# Redesigning a minibinder against an Acinetobacter N-acetyltransferase

The target was an N-acetyltransferase from Acinetobacter, or possibly one domain of it.

Target sequence: MKEKSMEVQHYENDQRGAFIIPENGERLGELTYVWQGEDKFAIDHTWVSPAARGRGVARELLDAAVAYAREKQVKIIPVCSYVATMFQREKSFADVAV

Starting binder, 67 residues: RTLSPEELAEFRDFIRDFLRRYRRNRRRGGSADAESFLNEFFLVAEDFGFSDEEAIAFLRAYFDENQ

Predicted starting complex, target first:
Amino acid sequence: MKEKSMEVQHYENDQRGAFIIPENGERLGELTYVWQGEDKFAIDHTWVSPAARGRGVARELLDAAVAYAREKQVKIIPVCSYVATMFQREKSFADVAV
Amino acid sequence: RTLSPEELAEFRDFIRDFLRRYRRNRRRGGSADAESFLNEFFLVAEDFGFSDEEAIAFLRAYFDENQ
């Protein structure tokens, strides 16, 4: 079964990481984080290209970061305002919200 | 799209809270600048169903009301 979805790329070193959605050699959006010890990471940047707005790119990036936090059994510090607002508006994120 | 009075009030409350968070983050040595603020503001506005142009119009109206 084939489903269309945006490709989310994930890059990380021992201190920070990023989720990126590319299209045709361009970045449609990016979300970056910094580890705060081993038990949580701070999302400090969420950006979507103006041309890509309205396509759900920011939500796809957030969902990927949340899935990662759940897999690692860690928490997310919502430093950037977008993530902080989404955590306030949607209780479904409560399991990972600091 | 057309918002109810209740939806408009919710978005106005969001603008107030978003601006408070932005100001607080700057005072605490955060790296937020105007470009980062607007980028994040537009992403939240999209969740409410607003285009960038509509979101800017609301932001301007908010500042005009709160002079």
């Amino acid at each position: 079964m084939k489903e269309k979805s945006m490709e989310v790329q994930h890059y990380e070193n021992d201190q920070r990481g990023a989720f990126i959605i590319p299209e045709n050699g361009e970045r449609l959006g990016e979300l970056t984080y910094v580890w705060q010890g081993e038990d949580k990471f701070a999302i400090d940047h969420t950006w979507v290209s103006p041309a890509a707005r309205g396509r759900g790119v920011a939500r796809e990036l957030l969902d990927a970061a949340v899935a990662y936090a759940r897999e690692k059994q860690v928490k997310i510090i919502p430093v950037c305002s977008y993530v902080a607002t989404m955590f306030q508006r949607e209780k479904s994120f409560a399991d990972v919200a600091v | 799209r057309t918002l109810s009075p209740e939806e408009l009030a919710e978005f106005r409350d969001f603008i107030r809270d978003f601006l408070r968070r932005y100001r607080r983050n700057r005072r605490r040595g955060g790296s937020a600048d105007a470009e980062s603020f607007l980028n994040e503001f537009f992403l939240v506005a999209e969740d409410f169903g607003f285009s960038d142009e509509e979101a800017i119009a609301f932001l301007r109206a908010y500042f005009d009301e709160n002079q």

The site on the target comprised a strand (H45 to V48), a glycine-rich loop (R53 to G56) leading to helical A58 and R59, and a mostly helical stretch from C80 to E90. All structures and binding outcomes described here were predicted by a model, and none was measured.

## The central helix and the target strand

The first mutant combined E40Q, L43I, E46Q and D52E. On the binder's central helix, E40 had touched target C80 and hydrogen-bonded to the S81 backbone, L43 had sat among target T46, V48, A58 and Y82, and E46 had bonded to the backbone of target G54. On the third helix, D52 had formed a salt bridge with target R53. Computed binding went down, and the starting design was retained. The complex could not be modelled reliably, so the cause remained unclear.

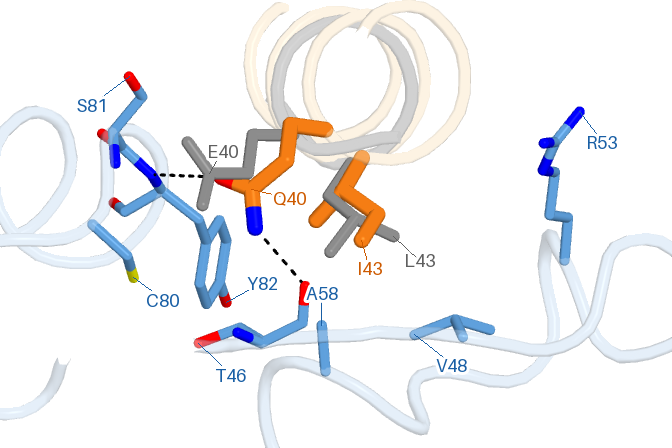
Binder changes L43I and E40Q with target T46, V48, S81 and Y82, showing old side chains in gray, new ones in orange and target residues in blue. Throughout, dashed lines are the polar contacts of just the one model drawn; the text goes by what most predictions agree on, which may be fewer bonds.

The next mutant carried F42Y, where the phenylalanine had rested on target R53, and L43N, at the leucine beside the target strand. It outperformed the start in silico, and both changes were kept. Binder Y42 still lay against target R53, and N43 against target V48, A58 and Y82. Binder E40 lost target C80, but E46 gained hydrogen bonds to the backbone of target R55 and G56, and D47 paired with target R59. The changes may together have seated the helix better against the loop.

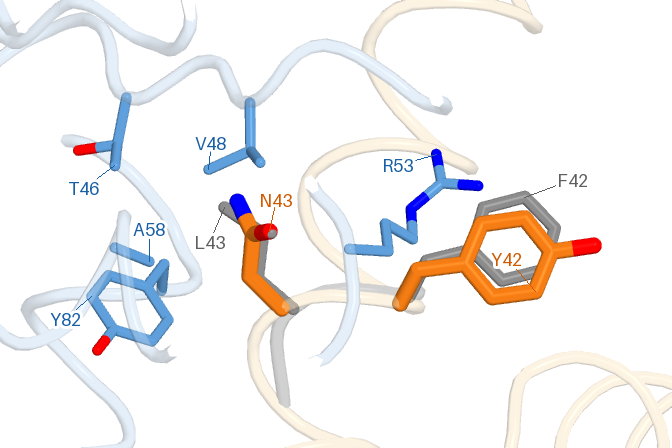
Binder changes L43N and F42Y with target T46, V48, R53, A58 and Y82.

F18Y, E40P, N43G and F48Y followed. Binder F18 and E40 had contacted target S81, N43 had lain by target V48, A58 and Y82, and F48 had leaned on target R89. Computed binding fell sharply, no dependable placement emerged, and the mutant was dropped. Proline interrupts helical hydrogen bonding and glycine loosens a backbone, so the central helix may have been destabilized.

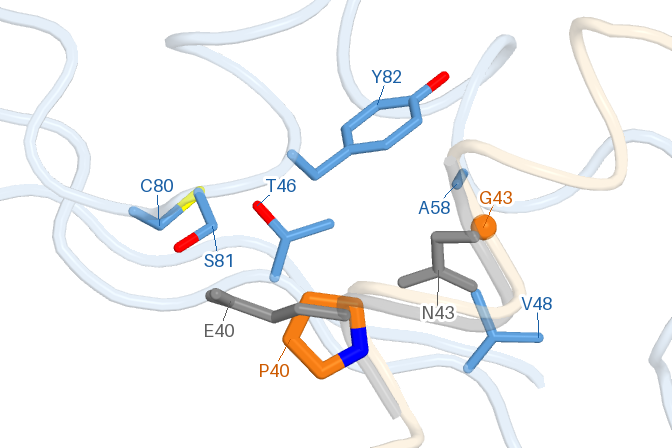
Binder changes N43G and E40P with target V48, A58, C80, S81 and Y82.

In the mutant with D33G, S36R, D47E and F50L, only D47 had made lasting contacts, pairing with target R59 and R89, touching M86 and lying near the like-charged E90. Computed binding went up, making this the best design so far. Binder E47 kept the salt bridge to target R59, added a hydrogen bond and packing with Y82, and traded the R89 salt bridge for a backbone hydrogen bond. Binder R36 reached target H45. Glutamate's extra methylene plausibly brought target Y82 within range, although that change was not tested alone.

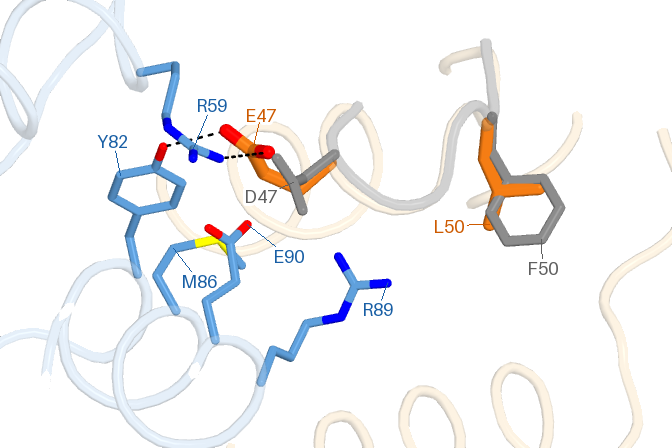
Binder changes D47E and F50L with target R59, Y82, M86, R89 and E90.

## The glycine-rich loop and its neighbors

F18Y was then paired with E46W. Binder F18 had only grazed target S81, whereas E46 had hydrogen-bonded along the backbone of target G54, R55 and G56. The mutant greatly underperformed in silico and was set aside without a credible model of the complex. A carboxylate can accept hydrogen bonds from successive backbone NH groups and an indole cannot, making E46W the likelier cause.

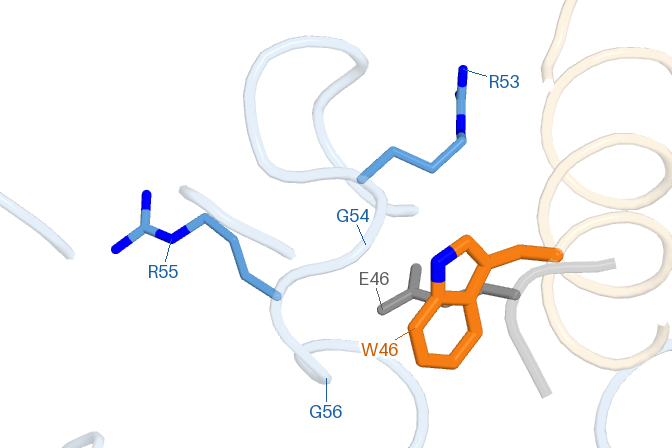
Binder change E46W with target R53, G54, R55 and G56.

Another mutant combined R36Y, N43I, E46H and D52Y. Binder R36 had touched target H45, N43 had by now bonded to the backbone of target T46, E46 had held the loop, and D52 had paired with target R53. Computed binding went far down, and nothing was kept. Binder Y36 still met target H45 and I43 touched target W47, V48 and Y82, but H46 merely rested on target G54 and Y52 had no stable partner. Binder E47 also lost its bonds to target R59 and Y82. Packing apparently could not replace the lost polar interactions.

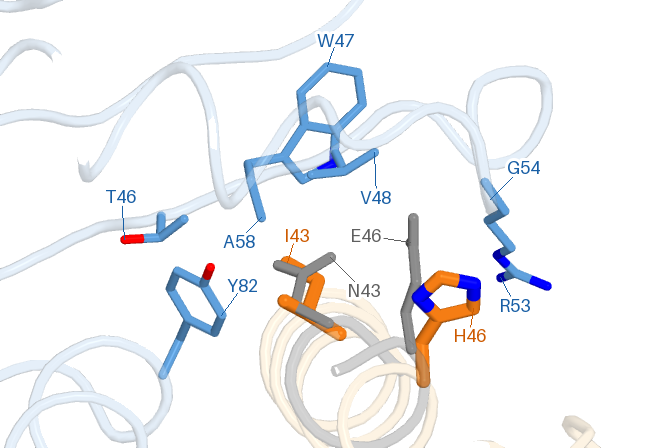
Binder changes N43I and E46H with target T46, W47, V48, G54 and Y82.

## Along the target's S81 to R89 helix

R21W and E40L replaced a binder arginine that had hydrogen-bonded to target S81 and a glutamate that had brushed target T46, C80 and S81. The pair underperformed by a wide margin in silico and was discarded. Binder W21 scarcely reached target S81, while L40 settled against target T46. Bringing both hydrophobic groups near that serine may have left it short of polar partners.

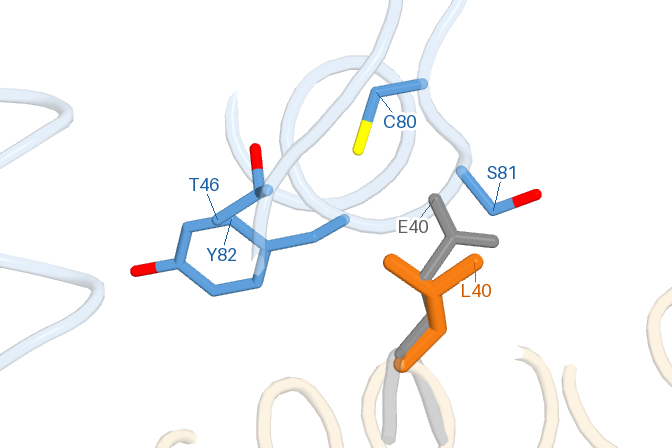
Binder change E40L with target T46, C80, S81 and Y82.

Next came E10D and V44I. Binder E10 had formed a salt bridge with target R89, and V44 had fitted against target Y82 and T85. Computed binding went down, so neither change stayed. The shorter D10 lost its partner, I44 additionally touched target S81, and binder R36 left target H45. Either insufficient reach at position 10 or crowding at 44 could explain the decline.

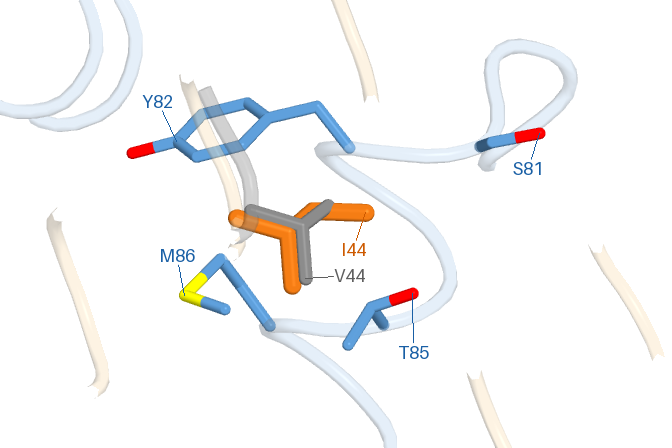
Binder change V44I with target S81, Y82, T85 and M86.

R21D, N43L, E47D and E53R were made together. Binder R21 had bonded to target S81, N43 to target T46, and E47 to target R59, Y82 and R89, while binder E53 had no regular partner. This mutant underperformed in silico and was rejected. Binder L43 packed without hydrogen bonding, D47 regained the salt bridge to target R89 but lost R59 and Y82, and the other new residues made no lasting contact. Binder E46 lost its bond to target R55. Restoring the original residues at 43 and 47 probably undid earlier gains.

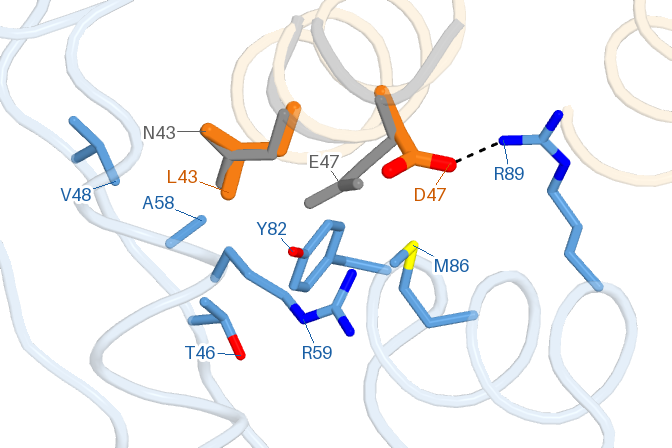
Binder changes N43L and E47D with target T46, R59, Y82, M86 and R89.

The following mutant carried F14Y and F37L. Binder F14 had lightly touched target S81 and T85, and F37 had made no persistent contact. Computed binding rose, and both changes were adopted. Binder Y14 and E40 now hydrogen-bonded to target S81, R21 ceased to, and L37 remained unengaged. The added hydroxyl likely gave the serine a well-placed partner, though L37 may have helped indirectly.

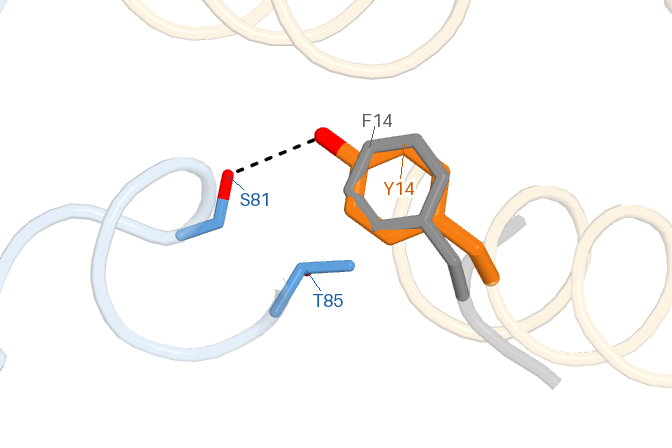
Binder change F14Y with target S81 and T85.

## The central helix and its flanking helices

Y42I and E46V altered the binder ring lying on target R53 and the carboxylate holding the target loop. Computed binding dropped steeply, the binder's position became uncertain, and the changes were abandoned. Valine's side chain cannot accept hydrogen bonds, and both β-branched replacements may also have strained the helix.

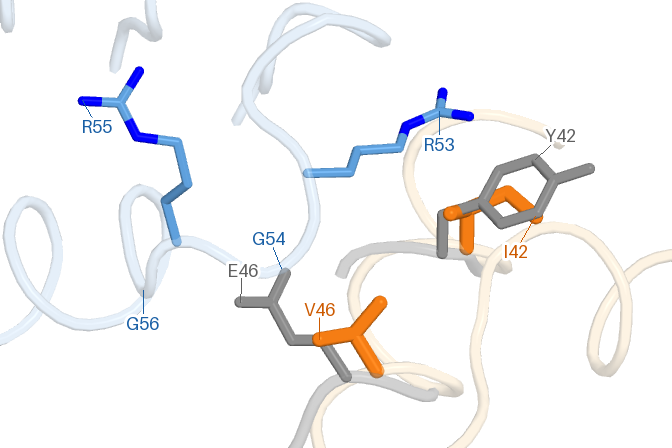
Binder changes E46V and Y42I with target R53, G54, R55 and G56.

Y14T, N43V, V44F and D52T replaced, respectively, the binder's partners for target S81, the T46 backbone, the Y82 and T85 surface, and R53. The mutant underperformed severely in silico and was not retained. Without a trustworthy complex, lost polar bonds and crowding by phenylalanine were only possible explanations.

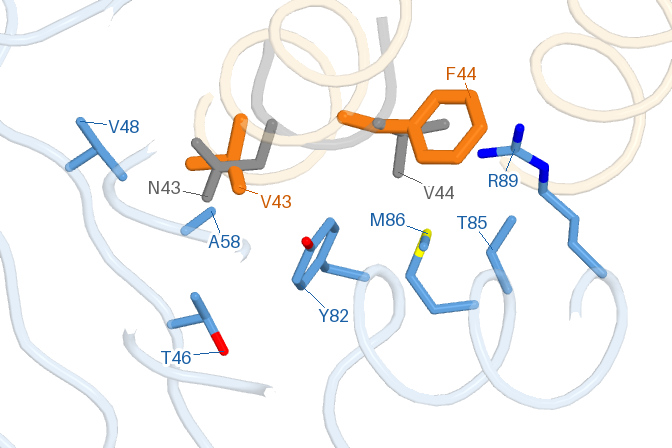
Binder changes N43V and V44F with target T46, V48, Y82 and T85.

R21D was tried again, with F58H. Binder R21 now only skimmed target S81, and F58 had no consistent contact. The mutant outperformed the best design so far in silico and replaced it. Neither new residue engaged the target steadily, so the contacts did not explain the gain.

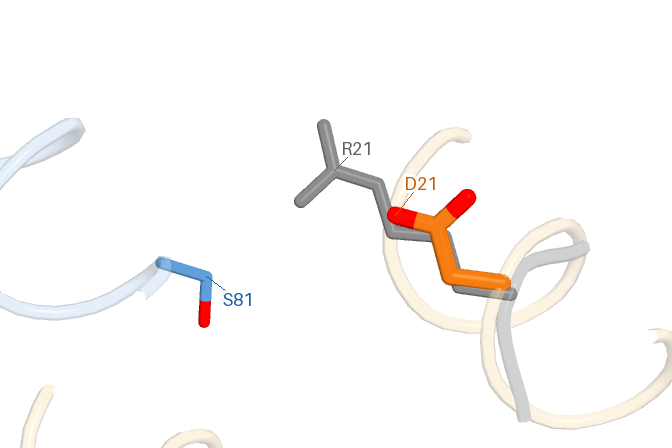
Binder change R21D with target S81.

R36A and N43A trimmed binder R36, which had touched target H45, and N43, which had bonded to target T46 and packed against V48, A58 and Y82. Computed binding was essentially unchanged, and the previous design stood. Binder A36 lost contact and A43 touched only target Y82, while E40 gained a bond to that tyrosine's backbone. The removed contacts were apparently dispensable or compensated.

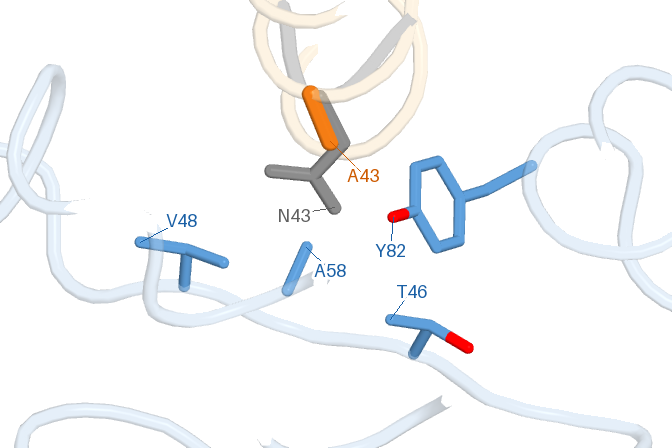
Binder change N43A with target T46, V48, A58 and Y82.

N43A, replacing the same asparagine, was then combined with Y22F, N25L and L59A, at binder positions without sustained target contact. Computed binding went up, and all were kept. Again A43 touched only target Y82, and the others stayed unengaged. Since the previous alanine mutant had been neutral, the gain may have arisen in the flanking helices, perhaps through the binder's own folding, but the contacts did not account for it.

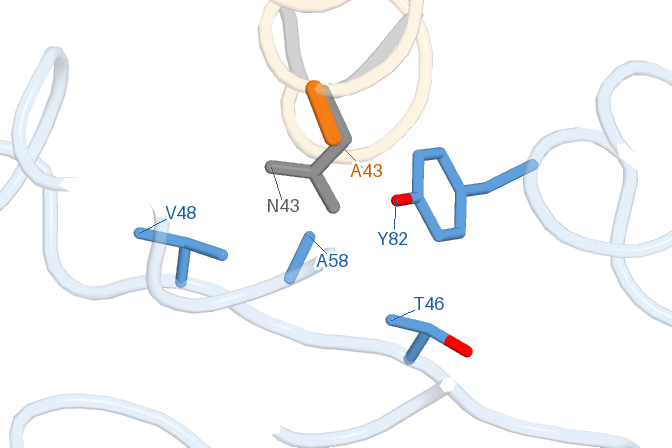
Binder change N43A beside target T46, V48, A58 and Y82.

Y42Q and E46H revisited the binder's partners for target R53 and the loop backbone. In silico the mutant underperformed heavily, and it was discarded. Binder Q42 still lay on target R53, but H46 touched target G54 without bonding to the loop. As with the other replacements of E46, losing the carboxylate was the probable cause.

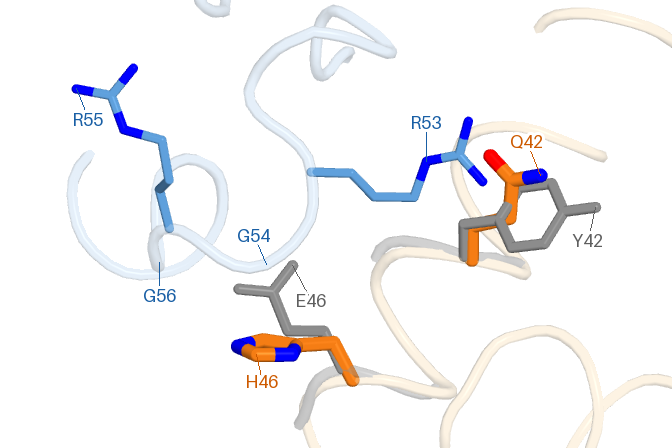
Binder changes E46H and Y42Q with target R53, G54, R55 and G56.

## The interface as a whole

The best design overall was the mutant that added Y22F, N25L, N43A and L59A. It also inherited F14Y, R21D, D33G, S36R, F37L, F42Y, D47E, F50L and F58H. It far outperformed the start in silico, and its interface was predicted with confidence.

Final sequence: RTLSPEELAEFRDYIRDFLRDFRRLRRRGGSAGAERLLNEFYAVAEEFGLSDEEAIAHARAYFDENQ

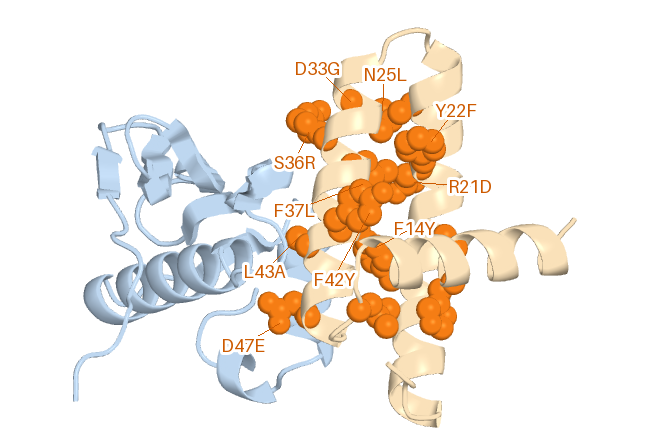
The final complex, with the target in pale blue, the binder in pale orange and side chains differing from the start as orange spheres.

The predictions favored a central helix presenting well-placed glutamates: binder E46 for the backbone of target G54 to G56, E47 for target R59 and Y82, and E40, assisted by Y14, for target S81. Between them, alanine or asparagine suited binder position 43, and valine suited 44, against target Y82 and T85. At the edges, each of the target arginines R53 and R89 met a ring and an acid, supplied by binder Y42 and D52 for the former and F48 and E10 for the latter.

The predictions argued against replacing binder E46, shortening E10 or E47, enlarging V44, or placing leucine or proline at 40 and glycine or β-branched residues at 43. Because these changes always came with others, each caution was an inference, best supported for the glutamate that held the target's glycine-rich loop.